# Fitting a nanobody to the Treponema 15 kDa lipoprotein

On one face of the 15 kDa lipoprotein from Treponema, strands, helices and a loop bring hydrophobic and charged side chains close together. That is the surface in question for our binder, a 115-residue nanobody.

Target sequence: MVKRGRFALCLAVLLGACSFSSIPNGTYRATYQDFDENGWKDFLEVTFDGGKMVQVVYDYQHKEGRFKSQDADYHRVMYASSGIGPEKAFRELADALLEKGNPEMVDVVTGATVSSQSFRRLGRALLQSARRGEKEAIISR

Starting nanobody: QLQLVESGGGLVQAGGSMRLSCAASRNVGSYVVGWHRQAPGKQRELVAKIYATSTSYADSVKGRFTISRDNTKNTVYLQMNSLKVEDTAVYYCAAFNFGKETVYWGQGTQVTVSS

Structure prediction before any mutation:
């Protein structure tokens, strides 16, 4: 039997059912240990307040410091091939997570399949670390 | 449908300080947020912008103004120090896409610097 109130209902098959109410306030980050072959790695930041997600940021950062969502050349190439640019695709993923509260419920953004899959992977890692009170999750490719 | 509300404007003596706030109705972290200003008879100009860990400033305010954010409040701040009469303007908060004009504007807040 689980306590009522701010706790999620814990089922008899308890695989972390009470996790959201136990996440301390603050900003949590997930990213990869290594850059990809083009010098990019994506990151997910989620801010929790009172057990709820209140801000989400998803983007790639180059080893030189620039962000993919702000890269004019990347936008031009991606938009021409996929009909969507990185800024819009990454914003849609972030907004969906904020709305749904569960990275597994975030659908693939059409034209950004690789980023959508990586987003969900980072979301899982972020939540696992956040339930342990760990502010940063760094995962391998 | 991102809504932005500015606050913190008013009258201040030259040399003084003032902090402006831009409260967003939802996830502002996905946008580049900028402070713009428009003095009477002048074109609106970008003063400062922030995205993630990246900030930039107009030359006229470097070293005097600082843009920052509080993620838990979906709020962006402009700290204005060493204010000059020429800083007198209506200050607007804007959230915008990559390389483009502002997608969302606030209503503006007046800053008046008296000598």
């Amino acid at each position: 039997m689980v306590k009522r109130g701010r706790f999620a209902l814990c089922l008899a098959v308890l695989l972390g059912a009470c996790s959201f109410s136990s996440i301390p306030n603050g900003t949590y980050r997930a990213t990869y240990q290594d850059f990809d072959e083009n010098g990019w790695k994506d990151f997910l930041e989620v801010t929790f307040d009172g057990g709820k997600m209140v801000q989400v940021v998803y983007d790639y950062q180059h080893k030189e410091g620039r962000f993919k969502s702000q890269d004019a050349d990347y936008h031009r190439v991606m938009y021409a091939s996929s009909g969507i640019g990185p800024e819009k695709a990454f914003r849609e993923l972030a907004d969906a997570l904020l709305e749904k509260g569960n990275p597994e419920m975030v659908d693939v953004v059409t034209g950004a399949t690789v980023s959508s899959q990586s987003f969900r992977r980072l979301g899982r890692a972020l939540l696992q670390s956040a339930r342990r009170g760990e502010k940063e999750a760094i995962i391998s490719r | 449908q991102l809504q932005l509300v500015e606050s913190g404007g008013g009258l201040v003596q030259a040399g003084g300080s003032m902090r402006l706030s831009c409260a967003a109705s939802r996830n502002v972290g996905s946008y580049v947020v900028g402070w713009h200003r428009q003095a009477p008879g002048k074109q609106r100009e970008l003063v400062a912008k922030i995205y993630a860990t990246s900030t930039s400033y107009a030359d006229s305010v470097k070293g005097r103004f600082t843009i920052s954010r509080d993620n838990t409040k979906n709020t962006v701040y402009l700290q204005m120090n060493s204010l000059k009469v020429e800083d007198t303007a209506v200050y607007y908060c804007a959230a915008f896409n990559f390389g483009k004009e502002t997608v969302y504007w606030g209503q503006g807040t007046q800053v008046t610097v008296s000598s």

Numbering runs sequentially along each chain, without an antibody numbering scheme. Each variant is made from the best design so far, the incumbent, and compared with it. Substitutions fall in the nanobody's binding loops, CDR1, CDR2 and CDR3. Every structure here is modeled, and every binding effect is predicted rather than measured.

## Variant 1

True or false: with Ser30Asn + Asn97Val + Phe98Pro + Lys100Gly, predicted binding falls below that of the starting design?

Result: True, it is predicted to bind less well.

Neither the start nor this CDR1 and CDR3 variant can be placed reliably on the target, so contacts cannot explain the difference.

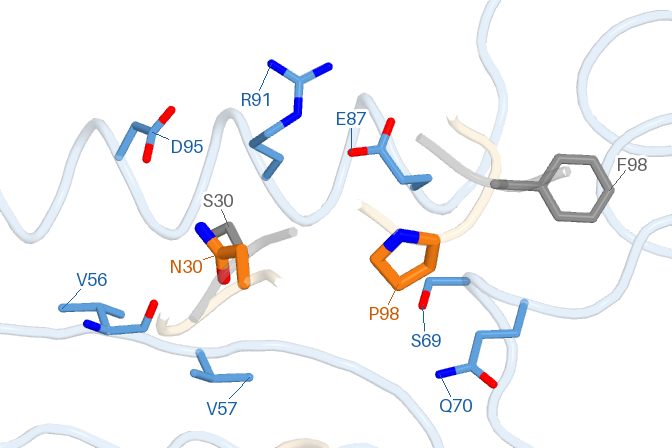
Phe98Pro and Ser30Asn near target Val57, Gln70 and Glu87, with old side chains gray, new ones orange and target residues blue. The close-ups each come from a single predicted structure, whose polar contacts are dashed; the text follows the consensus of the predictions, so the two can differ.

## Variant 2

Does Ser30Arg + Val32Asn + Tyr51Ile + Phe98Tyr compromise binding?

Result: Yes, predicted binding suffers.

Changing all three loops still leaves the nanobody's position uncertain, and no single substitution can be blamed.

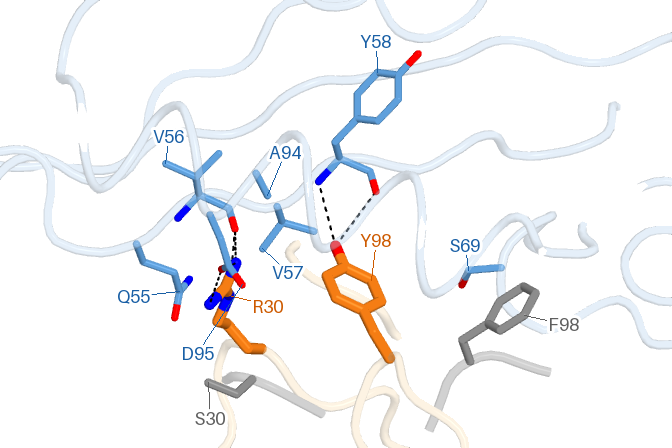
Phe98Tyr and Ser30Arg near target Val57, Ser69 and Asp95, with the old binder overlaid on the new pose.

## Variant 3

Is Asn27Asp + Tyr51Ile + Thr53Leu + Asn97Tyr likely to harm binding?

Result: Yes, it is predicted to be harmful.

Again every loop changes, with no dependable contacts to interpret. The start remains the incumbent.

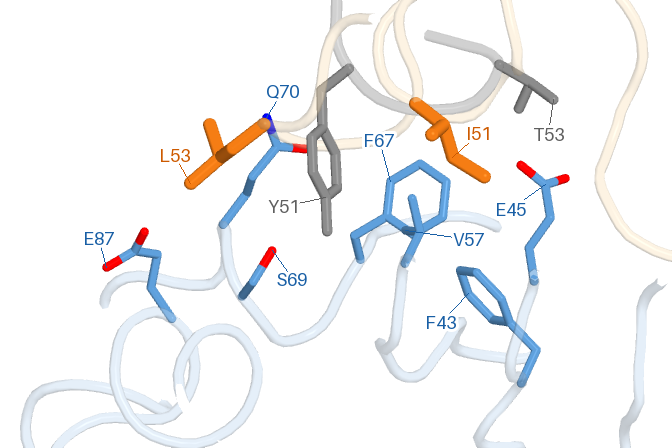
Tyr51Ile and Thr53Leu near target Phe43, Phe67 and Gln70.

## Variant 4

True or false: Ser30Met leaves the nanobody binding less well than the incumbent?

Result: False; predicted binding is far better.

A well-defined complex emerges, with CDR1's Met30 nestled against target Val57 on a strand and Phe90, Arg91 and Ala94 on a helix. Its long, flexible, nonpolar side chain probably fills a space that small, polar serine cannot. Met30 is carried forward.

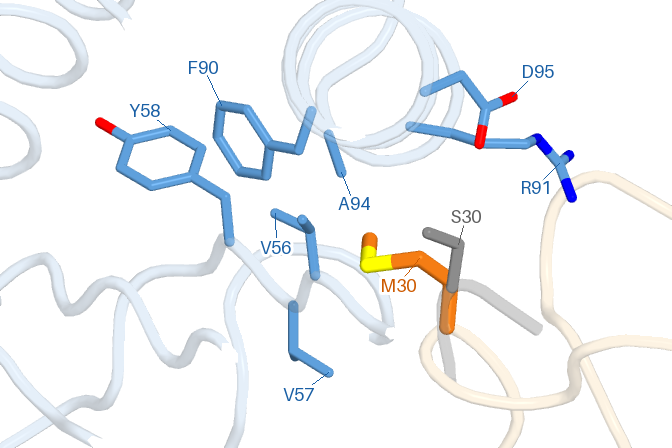
Ser30Met near target Val57, Phe90, Arg91 and Ala94.

## Variant 5

Does Val28Leu + Met30Trp + Tyr51Trp + Gly99Lys compromise binding?

Result: Yes, predicted binding drops sharply.

In the incumbent, CDR2's Tyr51 hydrogen-bonds to target Asp59 and rests against Phe67, while binder Val28 and Gly99 make little or no contact. The variant has no reliable placement. Tryptophan may be too bulky at 30 or 51, but neither change is isolated.

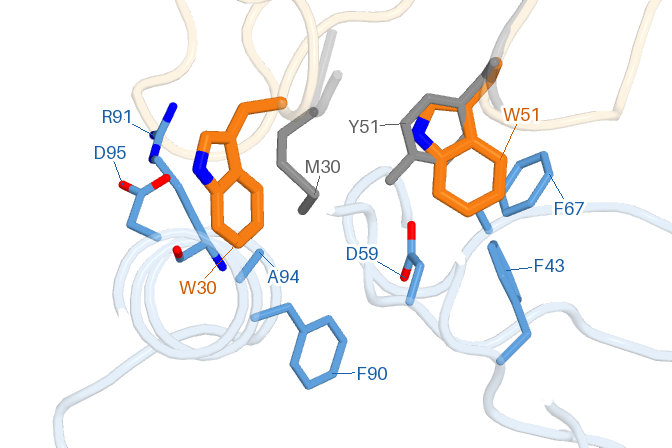
Met30Trp and Tyr51Trp overlaid on the earlier pose, near target Asp59, Phe67 and Phe90.

## Variant 6

Is Asn27Gln likely to harm binding?

Result: No, it is predicted to help.

In CDR1, Asn27 touches target Gln55 and hydrogen-bonds to the Val54 backbone. Gln27 keeps the Gln55 contact, reaches target Leu98, and bonds instead to Asp95 and the Val56 backbone. The extra methylene plausibly gives the same amide a better reach. This becomes the incumbent.

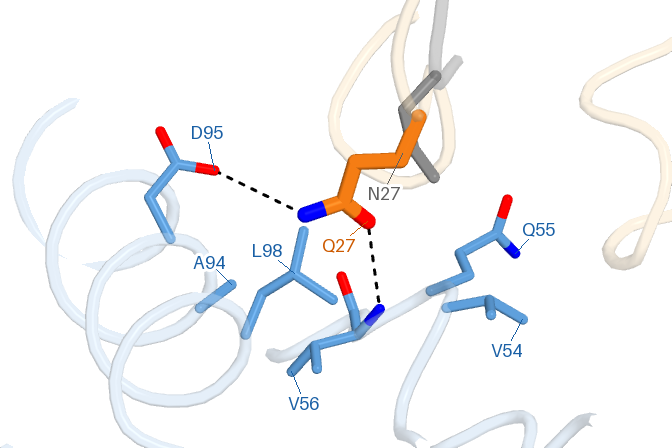
Asn27Gln near target Gln55, Val56, Asp95 and Leu98.

## Variant 7

True or false: with Gly99Leu, the nanobody no longer binds as well?

Result: True, modeled binding is far weaker.

Gly99 in CDR3 has no consistent target contact. With leucine, the nanobody sits differently and Leu99 only grazes target Val114. Perhaps this version of the loop needs glycine's small size or flexibility.

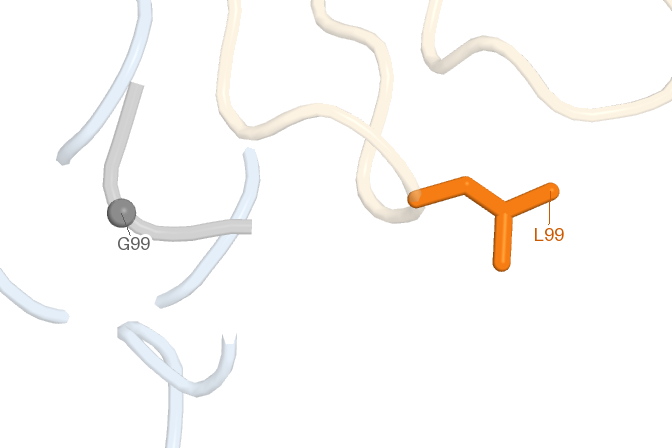
Gly99Leu, with the old binder overlaid on the new pose and no target residue close enough to draw.

## Variant 8

Does Asn97Val compromise binding?

Result: No, predicted binding is about the same.

Either side chain at this CDR3 position lies against target Glu87. Binder Gln27 loses its hydrogen bonds to target Val56 and Asp95 at no evident net cost, so those bonds may not fully explain glutamine's advantage. The incumbent stays.

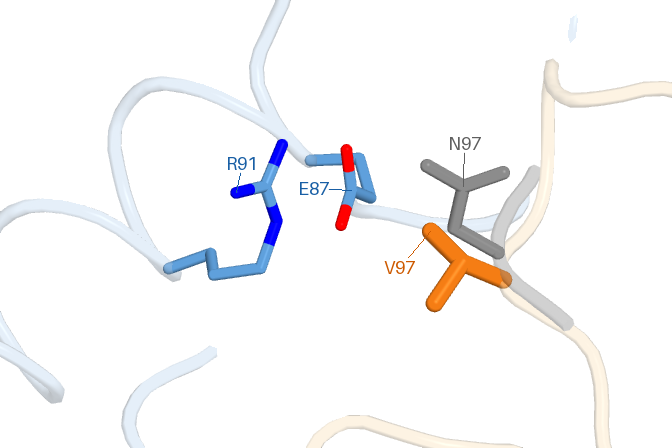
Asn97Val near target Glu87 and Arg91.

## Variant 9

Is Met30Ser likely to harm binding?

Result: Yes, the predicted harm is large.

The incumbent's Met30 contacts target Val57, Tyr58, Phe90, Arg91 and Ala94, whereas serine reaches only Arg91. This reversal supports the idea that methionine is a hydrophobic anchor.

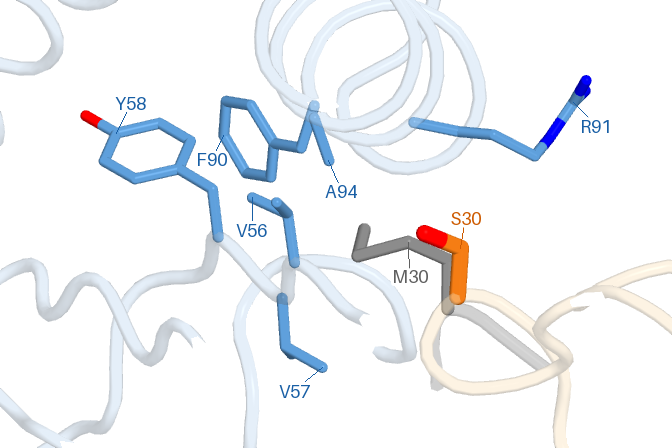
Met30Ser near target Val57, Tyr58, Phe90 and Arg91.

## Variant 10

True or false: Asn97Phe weakens binding relative to the incumbent?

Result: True, it is predicted to bind less well.

Phe97 keeps asparagine's contact with target Glu87 and adds Arg91. However, binder Gln27 loses its bond to target Asp95, and binder Phe98 loses touch with target Ala72. The larger ring may gain local contact by disturbing the fit elsewhere.

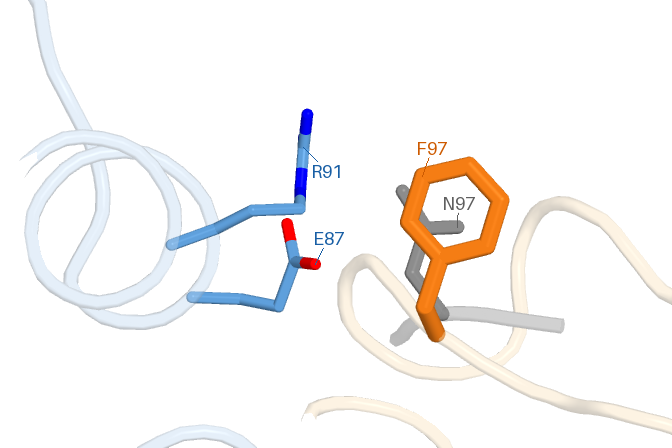
Asn97Phe near target Glu87 and Arg91.

## Variant 11

Does Asn97Val + Phe98Asn + Gly99Leu + Lys100Gly compromise binding?

Result: No, it strengthens predicted binding.

Leu99 takes over Phe98's packing against target Gln70, Ala72 and His75, and the backbones of Asn98 and Leu99 hydrogen-bond to target Glu87. Val97 only brushes the target, position 100 still makes no steady contact, and binder Val32 now meets target Gln70.

Gly99Leu alone is strongly unfavorable, so its new neighbors probably help the loop accommodate it. All four substitutions are carried forward and share the credit.

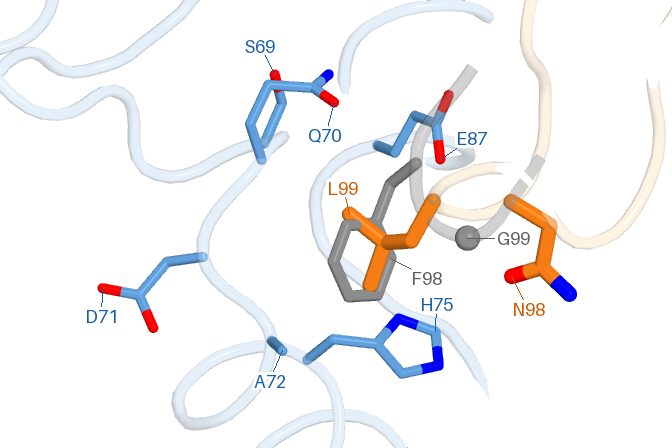
Phe98Asn and Gly99Leu near target Gln70, Ala72, His75 and Glu87.

## Variant 12

Is Gln27Asn + Gly29Ile + Asn98Phe + Leu99Gly likely to harm binding?

Result: Yes, it is predicted to be very harmful.

The complex is no longer well defined. Removing Gln27 and Leu99 undoes parts of earlier gains, and isoleucine may crowd the spot where Gly29 skims target Gln55 and Val57. These effects cannot be separated.

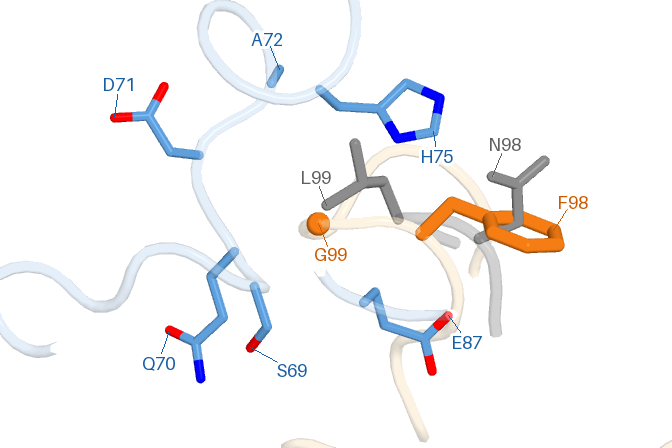
Leu99Gly and Asn98Phe near target Gln70, His75 and Glu87.

## Variant 13

True or false: with Met30Glu, binding falls short of the incumbent's?

Result: True, predicted binding falls far short.

The nanobody loses its reliable placement. Glutamate approaches methionine in length, but burying its charge beside target Val57, Phe90 and Ala94 is probably costly, even with Arg91 nearby.

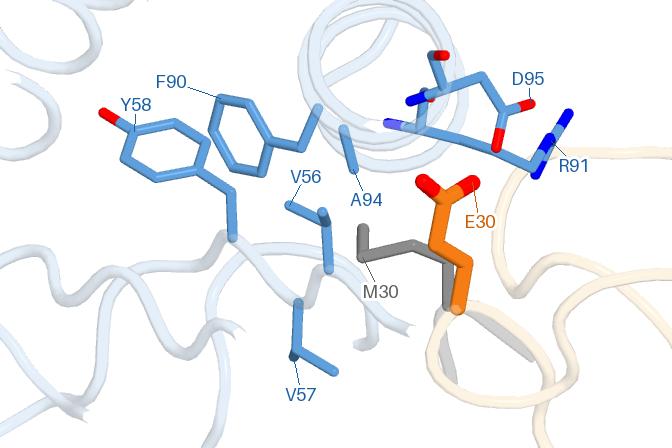
Met30Glu overlaid on the earlier pose, near target Val57, Phe90 and Arg91.

## Variant 14

Does Tyr51Ser + Ala52Ile + Val97Ile + Asn98Phe compromise binding?

Result: Yes, modeled binding is severely compromised.

The incumbent's Tyr51 hydrogen-bonds to target Asp59 and Ser69, and joins binder Ala52 against target Phe67. No convincing arrangement emerges for the variant. Losing tyrosine's reach is a plausible cause, though added bulk at 52, 97 or 98 could contribute.

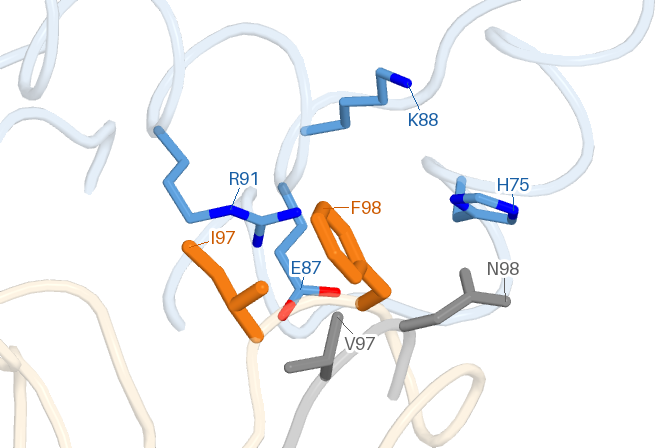
Asn98Phe and Val97Ile overlaid on the earlier pose, near target His75, Glu87 and Arg91.

## Variant 15

Is Tyr51Asp likely to harm binding?

Result: Yes, a large loss is predicted.

This substitution alone makes the placement uncertain. Aspartate lacks the ring that lies against target Phe67 and Gln70. It is probably also too short to reproduce tyrosine's hydrogen bonds, and may repel target Asp59.

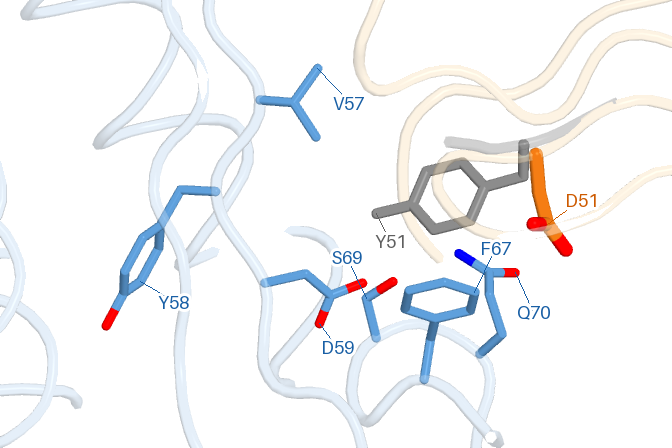
Tyr51Asp overlaid on the earlier pose, near target Asp59, Phe67 and Ser69.

## Variant 16

True or false: with Arg26Gly, the nanobody binds less well?

Result: False; it is predicted to bind about as well.

Arg26 in CDR1 forms a salt bridge with target Asp95, while glycine makes no lasting contact. The bridge seems to add little, as is common when water competes for the charges. The incumbent keeps Arg26.

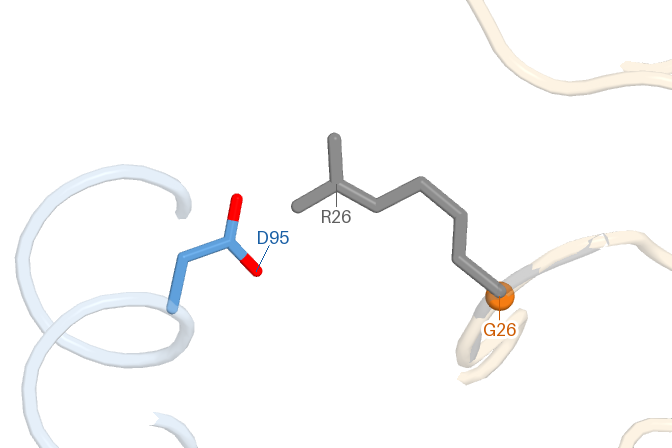
Arg26Gly near target Asp95.

## What this target wants from a binder

The best design is variant 11, predicted to bind far better than the start, with a confidently modeled interface. It carries Asn27Gln + Ser30Met + Asn97Val + Phe98Asn + Gly99Leu + Lys100Gly.

Final sequence: QLQLVESGGGLVQAGGSMRLSCAASRQVGMYVVGWHRQAPGKQRELVAKIYATSTSYADSVKGRFTISRDNTKNTVYLQMNSLKVEDTAVYYCAAFVNLGETVYWGQGTQVTVSS

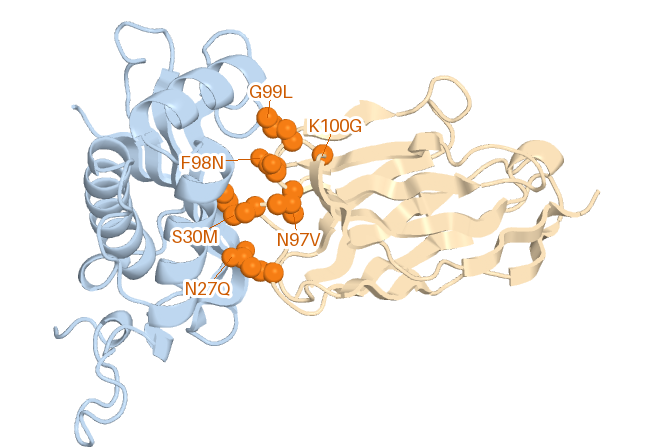
The final complex, with the target pale blue, the binder pale orange and side chains that differ from the start as orange spheres.

In CDR1, the predictions favor a flexible hydrophobic side chain at 30, with methionine lodged between the target's strand and helix, and glutamine over the shorter asparagine at 27. In CDR2, they favor Tyr51, which offers both a ring for target Phe67 and hydrogen bonding to Asp59 and Ser69.

In CDR3, they favor nonpolar Leu99 against target Gln70, Ala72 and His75, with backbone bonds to Glu87, but only alongside the accompanying loop substitutions. Framework Asn71 and Thr72 also touch the target, although their importance is untested, and Arg26's salt bridge appears dispensable.

The predictions argue against serine or glutamate at 30, aspartate at 51, phenylalanine at 97, and placing leucine at 99 in an otherwise unchanged loop.